Substitutions in a nanobody designed against ribonuclease P protein component

Target, ribonuclease P protein component from a Planctomycetota bacterium: MQPSPTDLRFPLARHRLNGAGFQRAYRHGRRARGSSFTVVVHPNGLKVRRMGLSVGKRCWKSAVRRNRVRRVFREAFRLVQAQLPQGIDVVLIASTPRLEPDLHLIQSDLNKLGWKAWRRYHEAHPELGSSETDG

Starting nanobody, numbered sequentially along the chain: QVQLQESGGGVVGPGGSLRLACAFSGRISSIFVMAWFRQTPGEERDFVAAISIKGDYTSYGDFVEGRFTITRDNAKNTVNLQMNFLKPEDTADYYCAAQDEYSSYSGYSYWGQGTQVTVSS

Backbone model:
Amino acid sequence: MQPSPTDLRFPLARHRLNGAGFQRAYRHGRRARGSSFTVVVHPNGLKVRRMGLSVGKRCWKSAVRRNRVRRVFREAFRLVQAQLPQGIDVVLIASTPRLEPDLHLIQSDLNKLGWKAWRRYHEAHPELGSSETDG
Amino acid sequence: QVQLQESGGGVVGPGGSLRLACAFSGRISSIFVMAWFRQTPGEERDFVAAISIKGDYTSYGDFVEGRFTITRDNAKNTVNLQMNFLKPEDTADYYCAAQDEYSSYSGYSYWGQGTQVTVSS
Repeated sequence: MQPSPTDLRFPLARHRLNGAGFQRAYRHGRRARGSSFTVVVHPNGLKVRRMGLSVGKRCWKSAVRRNRVRRVFREAFRLVQAQLPQGIDVVLIASTPRLEPDLHLIQSDLNKLGWKAWRRYHEAHPELGSSETDG
Repeated sequence: QVQLQESGGGVVGPGGSLRLACAFSGRISSIFVMAWFRQTPGEERDFVAAISIKGDYTSYGDFVEGRFTITRDNAKNTVNLQMNFLKPEDTADYYCAAQDEYSSYSGYSYWGQGTQVTVSS
């Protein structure tokens, strides 16, 4: 799949989770834990997926390393977000200092963990039924 | 332990329609997401569409642009891809894939053999 020449700049802004959305997903979302990071999801009522990151000083003291981790997570999200359920906010939590930011591994885990977390959200909220806007 | 078999590929003119089916069998209780991918020779596989096994959540690749619809047929144990308004750039091998709840790599553990779709230019 080849992105359009301008999608990489505008879609990143459109797909960025704001502070309120981040807190809502973090507090009320459902999560799936992987070996290197955790994915939290919450529905957003939109036609786009949005992503937020939690890469804290507690696990990484170096700002350079934290920025590298953030950069790889953003790229992984950009590459796989279309494969995830539509209309979800996704929070990626880097929870181990041993995480090596390997784009391919993070990309594949993000896909599976996103679908797992979304199923857990639906199981916790069975009254939603079909919550997707586009079937 | 899960078998996937695609069908419905063929040759069609531009603007035409085809309906692909993926029959799944075996130890299917652990399957929670089904998807279609496509591949042209020498290129990476492209994501086309995915559906939760219950049929209640879907996603589509950007190039689909509303032209394809993925559905689940509970009675036949199939996942179908209705493809409308086909373009020459849709020519590819189409593969059905399934995510096993307990597998941890790439998200898709099971793959079919593929079915060829050719849209004449």

All structures and changes in binding were computed, not measured.

Trial 1. The substitution was tyrosine 102 to glycine in CDR3, where the ring had grazed target Lys112. Predicted binding was flat, and the starting design remained the reference. Glycine made no steady target contact, which suggested that the ring had contributed little.

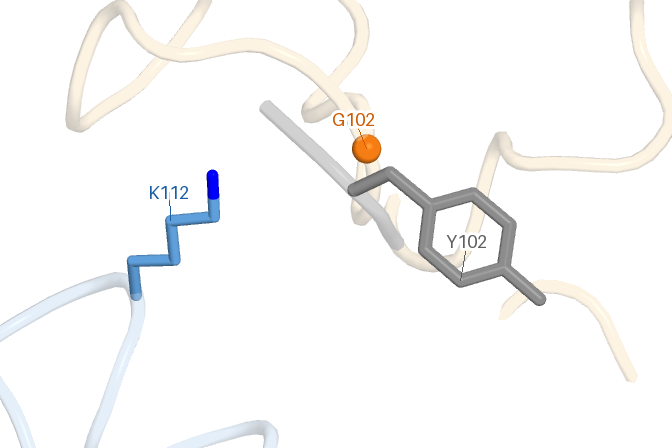
Tyrosine 102 to glycine near target Lys112, with the old side chain gray, the new residue orange and the target blue. These views use one predicted model apiece and draw its polar contacts as dashes; the discussion ignores those that don't recur across predictions.

Trial 2. Threonine 58 to lysine replaced a CDR2 residue hydrogen-bonded to the backbone of target Asp134. Computed binding hardly moved, and the reference stood. Lysine only brushed target Gln86, Trp115, Asp134 and Gly135, so the original bond appeared dispensable.

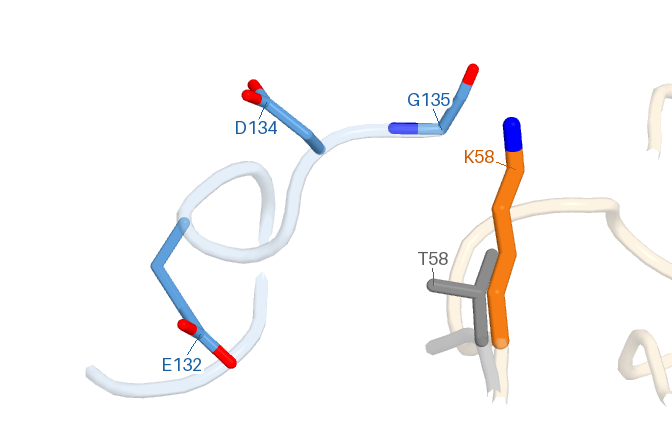
Threonine 58 to lysine, with target Glu132, Asp134 and Gly135.

Trial 3. Tyrosine 102 to aspartate and tyrosine 105 to arginine were introduced together in CDR3, where the rings had lightly touched target Lys112 and Ser108, respectively. The variant was predicted to bind more tightly and became the reference. Asp102 had no steady contact and Arg105 only grazed target Lys112. The contacts did not explain the gain, and neither substitution could be credited alone.

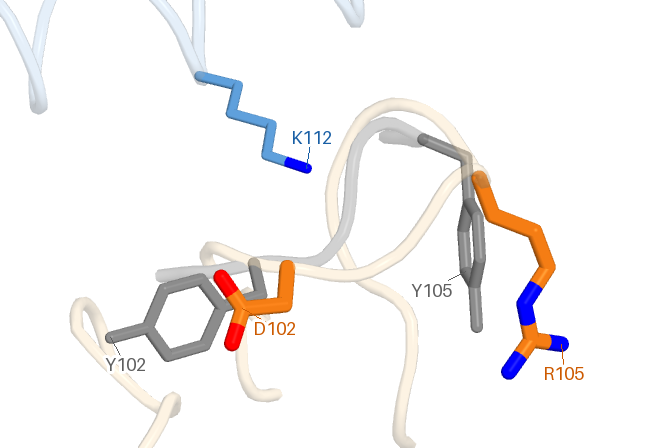
Tyrosine 102 to aspartate and tyrosine 105 to arginine, with target Lys112.

Trial 4. Glutamate 101 to aspartate shortened a CDR3 side chain salt-bridged to target Arg119. Modelled binding improved, and the substitution was carried forward. Asp101 kept the bridge, and its backbone bonded to target Lys116. Binder Gln99, Asp100 and Asp102 gained packing, a salt bridge and a backbone bond, respectively, with target Lys112, while binder Ser103 and Ser106 lost contacts. The shorter acid may have seated the loop better against this basic helix.

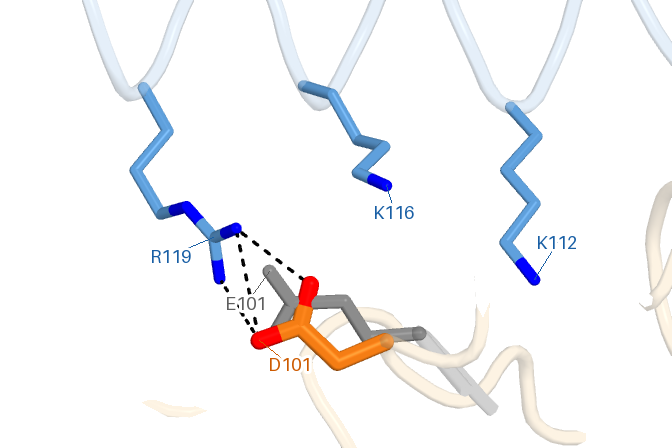
Glutamate 101 to aspartate, with target Lys112, Lys116 and Arg119.

Trial 5. Glutamine 99 to methionine altered a CDR3 residue that had hydrogen-bonded to target Asn111 and lain against Lys112. The nanobody was predicted to bind better, and this variant became the reference. Met99 packed against target Asn111, Lys112 and Trp115, although binder Phe32 lost contact with Lys112. A flexible nonpolar chain probably suited the tryptophan ring and the lysine's hydrocarbon stem better than an amide did.

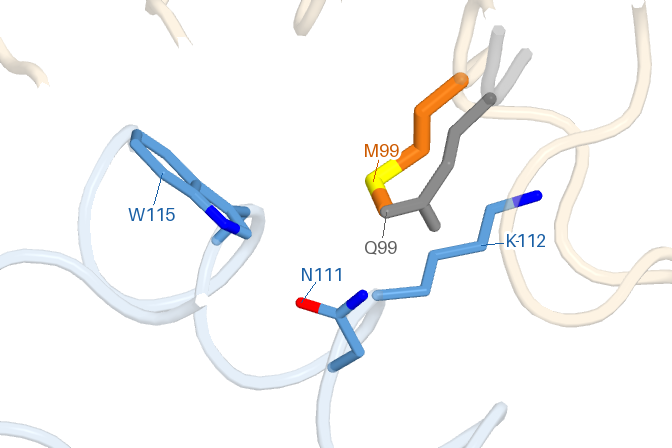
Glutamine 99 to methionine, with target Asn111, Lys112 and Trp115.

Trial 6. Glycine 107 to threonine added a side chain where CDR3 had skimmed target Ser108 and Lys112. Binding worsened in the prediction, and glycine was retained. Thr107 hydrogen-bonded to target Ser108 and rested on Asn111, but binder Met99 lost its Asn111 contact and the bonds of binder Arg105 and Ser106 were disturbed. The branched residue may have distorted the loop.

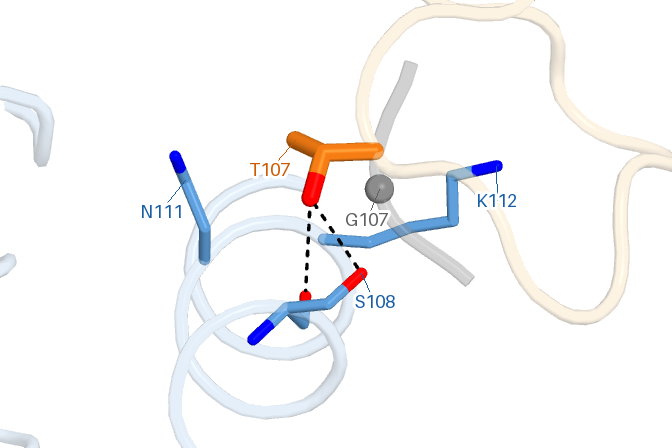
Glycine 107 to threonine, with target Ser108, Asn111 and Lys112.

Trial 7. Aspartate 56 to glycine removed a CDR2 side chain hydrogen-bonded to target His122. Predicted binding was up, and the reference was updated. Gly56 made no steady contact, but binder Ser52 now met target Trp115, binder Tyr57 bonded to the backbone of target Gly129, and binder Ser106 regained target Ser108. Greater backbone freedom may have let the neighbouring residues settle onto the target.

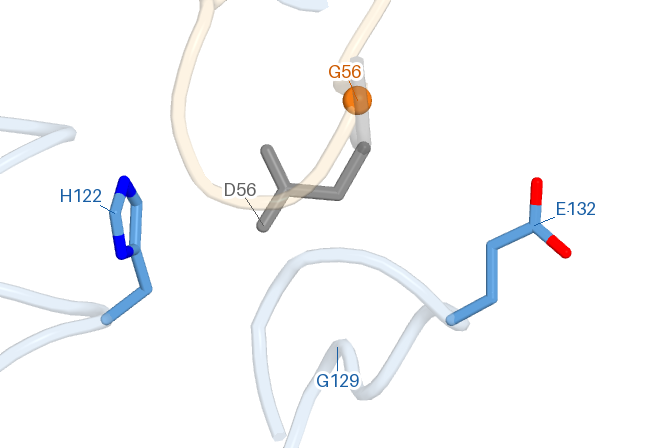
Aspartate 56 to glycine, with target His122, Gly129 and Glu132.

Trial 8. Tyrosine 57 to aspartate replaced a CDR2 ring that had lain against target Trp118, His122 and Gly129 and bonded to the Gly129 backbone. The substitution pushed computed binding neither way and was not adopted. Asp57 both touched and hydrogen-bonded to target Trp118 and His122, so polar contacts apparently could stand in for the ring.

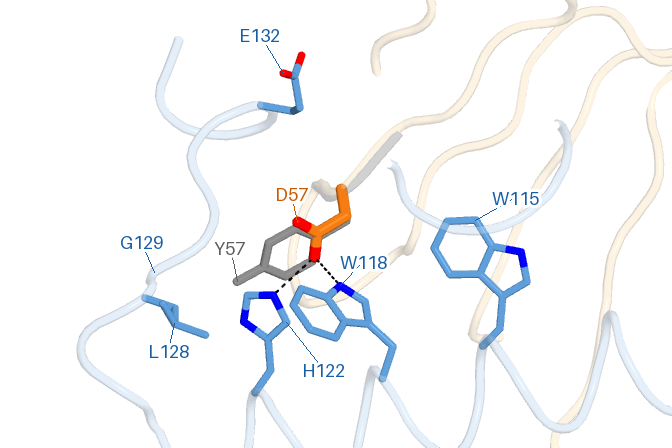
Tyrosine 57 to aspartate, with target Trp118, His122 and Gly129.

Trial 9. Glycine 107 to glutamate placed an acid at the CDR3 position bordering target Ser108 and Lys112. The variant was predicted to bind about as tightly as the reference, which stayed in place. Glu107 packed against and hydrogen-bonded to target Ser108 and Asn111, while binder Met99 and Ser106 lost packing on those residues. Gains and losses may have cancelled.

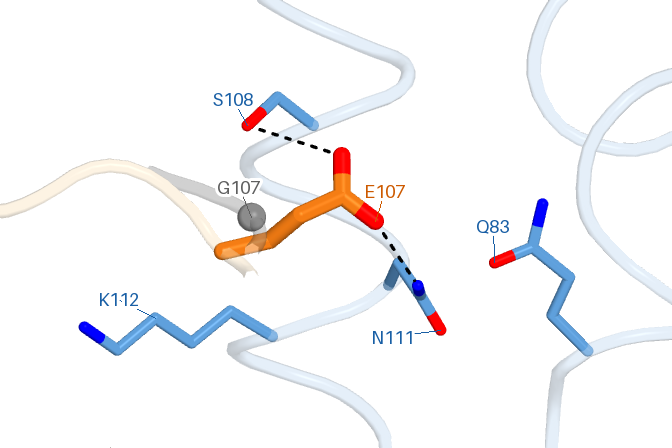
Glycine 107 to glutamate, with target Ser108, Asn111 and Lys112.

Trial 10. Tyrosine 57 to proline again replaced the CDR2 ring contacting target Trp118, His122 and Gly129. Modelled binding was weakened, and tyrosine was kept. Pro57 touched target Pro85 and Trp118 but no longer reached His122 or Gly129. Unlike tyrosine or aspartate, proline offered no side-chain hydrogen bond, and its rigid backbone may also have been unsuitable.

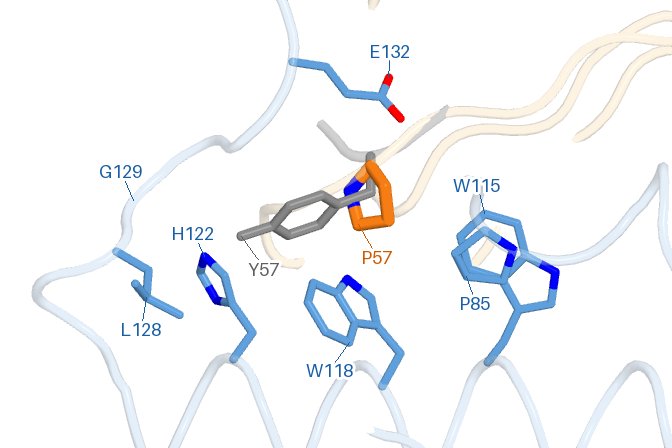
Tyrosine 57 to proline, with target Pro85, Trp118, His122 and Gly129.

Trial 11. Lysine 54 to serine changed a CDR2 residue in marginal contact with target His122. The nanobody was predicted to bind no differently, and the reference stood. Serine made the same faint contact, consistent with a peripheral position where length and charge mattered little.

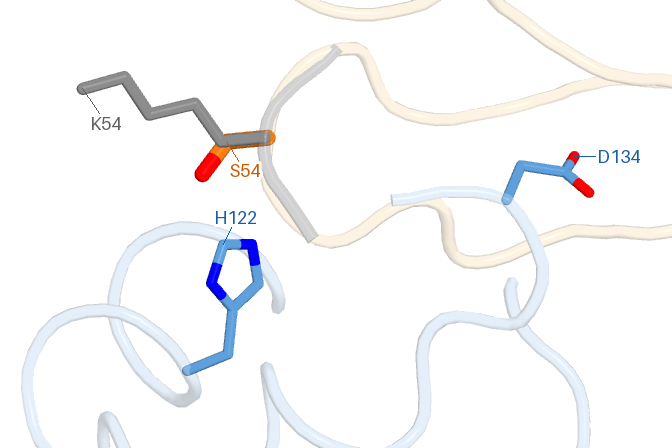
Lysine 54 to serine, with target His122 and Asp134.

Trial 12. Serine 106 to glycine removed a CDR3 side chain from a position packed against target Ser108 and hydrogen-bonded to the side chain and backbone of Asp109. Predicted binding held, and serine was retained. Gly106 only brushed target Ser108, Asp109 and Lys112. Binder Asp100 and Asp102 lost bonds to target Lys112, but binder Ser103 gained one and Asp101 traded its backbone bond to target Lys116 for a salt bridge, which may have compensated.

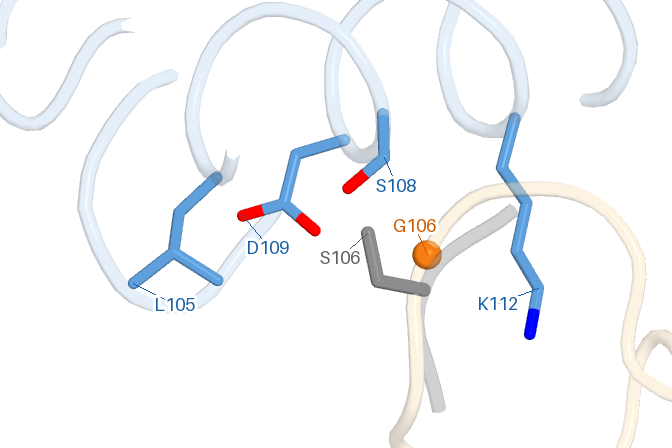
Serine 106 to glycine, with target Ser108, Asp109 and Lys112.

Trial 13. Valine 33 to serine altered a CDR1 residue resting on target Trp115. Predicted binding was sharply down, and the substitution was discarded. Ser33 still touched the tryptophan, and the shifts elsewhere did not explain so large a loss. A small hydroxyl-bearing side chain probably covered the ring less well than valine and was costly to bury.

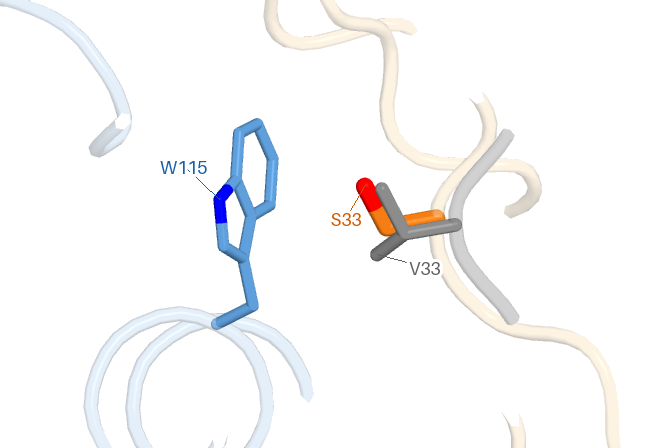
Valine 33 to serine, with target Trp115.

Trial 14. Phenylalanine 32 to leucine replaced a CDR1 ring packed against target Trp115, Lys116 and Arg119. Computed binding stayed essentially level, and the reference was unchanged. Leu32 kept the same partners, suggesting that nonpolar bulk mattered more here than aromaticity.

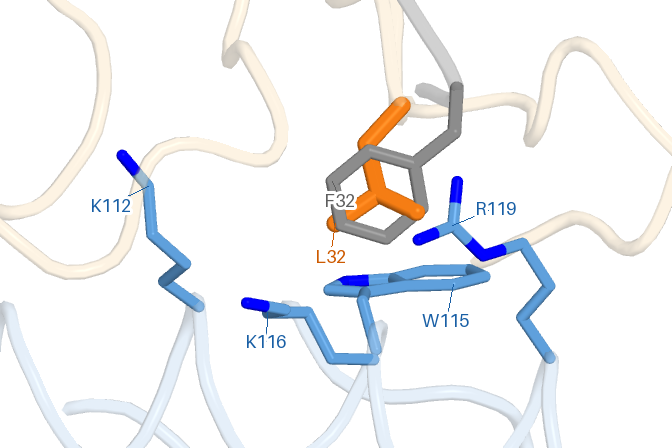
Phenylalanine 32 to leucine, with target Trp115, Lys116 and Arg119.

Trial 15. Glycine 107 to arginine put a long basic chain where CDR3 had skimmed target Ser108 and Lys112. The variant was predicted to bind less tightly and was set aside. Arg107 lay against target Ser108, while binder Met99, Asp102 and Ser106 lost contacts. Threonine and glutamate had also separated Met99 from target Asn111, but only glutamate had been tolerated. Charge near target Lys112 may have distinguished glutamate from arginine, although it would not account for the loss with threonine.

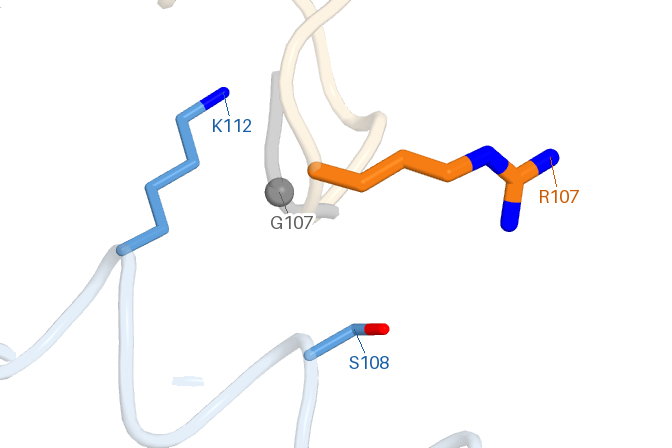
Glycine 107 to arginine, with target Ser108 and Lys112.

Trial 16. Aspartate 102 to tyrosine was combined with tyrosine 108 to lysine in CDR3. The aspartate's backbone had bonded to target Lys112, and Tyr108 had grazed target Gln83 and Asn111. Modelled binding was greatly weakened, and neither substitution was kept. The nanobody docked differently, with Tyr102 making no steady contact and Lys108 only brushing target Ser108 and Asn111. Added net positive charge may have been unfavorable against this basic surface, but the two effects could not be separated.

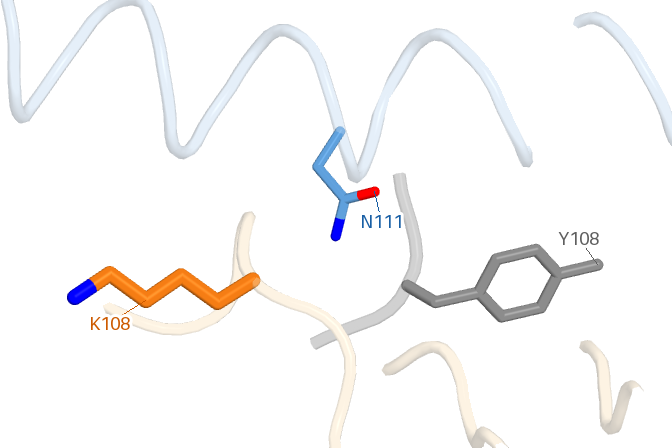
Tyrosine 108 to lysine near target Asn111, with the old binder laid onto the new pose.

Trial 17. Phenylalanine 32 to tyrosine added a hydroxyl to the CDR1 ring lying against target Trp115, Lys116 and Arg119. The nanobody was predicted to bind worse, and phenylalanine was retained. Tyr32 kept that packing and gained a hydrogen bond to the backbone of target Lys112. Since leucine had been tolerated, the hydroxyl may have crowded the site or cost more to bury than its bond repaid.

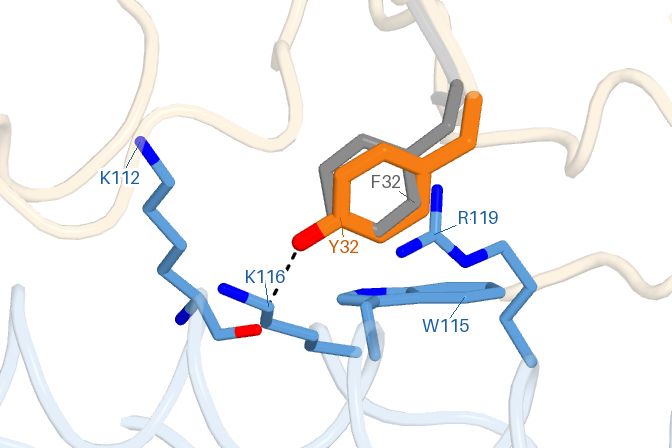
Phenylalanine 32 to tyrosine, with target Lys112, Trp115, Lys116 and Arg119.

The best design was that of trial 7, carrying Gly56, Met99, Asp101, Asp102 and Arg105. It had a confidently modelled interface and was predicted to bind far better than the starting nanobody.

Final sequence: QVQLQESGGGVVGPGGSLRLACAFSGRISSIFVMAWFRQTPGEERDFVAAISIKGGYTSYGDFVEGRFTITRDNAKNTVNLQMNFLKPEDTADYYCAAMDDDSSRSGYSYWGQGTQVTVSS

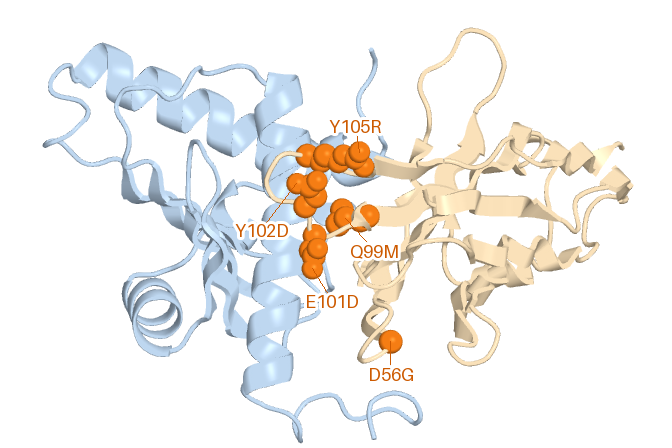
The final complex, with the target pale blue, the binder pale orange and side chains that differ from the start as orange spheres.

The predictions favored a nonpolar patch around target Trp115, formed by binder Val33, Met99 and either phenylalanine or leucine at position 32. Beside it, they favored short acids facing the target's basic helix, with binder Asp100 paired with Lys112 and Asp101 with Arg119, supported by CDR3 backbone bonds to Lys112 and Lys116. In CDR2, they favored glycine at 56 and, at 57, a hydrogen-bonding residue able to reach target Trp118 and His122. Binder Phe47 and Ser59 also contacted target Gln83 but were never varied, while positions 54, 58 and 106 tolerated the substitutions tried.

The predictions disfavored serine at binder position 33, tyrosine at 32, proline at 57, threonine or arginine at 107, and the pairing of Tyr102 with Lys108. An added hydrogen bond did not by itself signal better predicted binding, particularly where it brought a polar group into the nonpolar patch or displaced neighbouring contacts.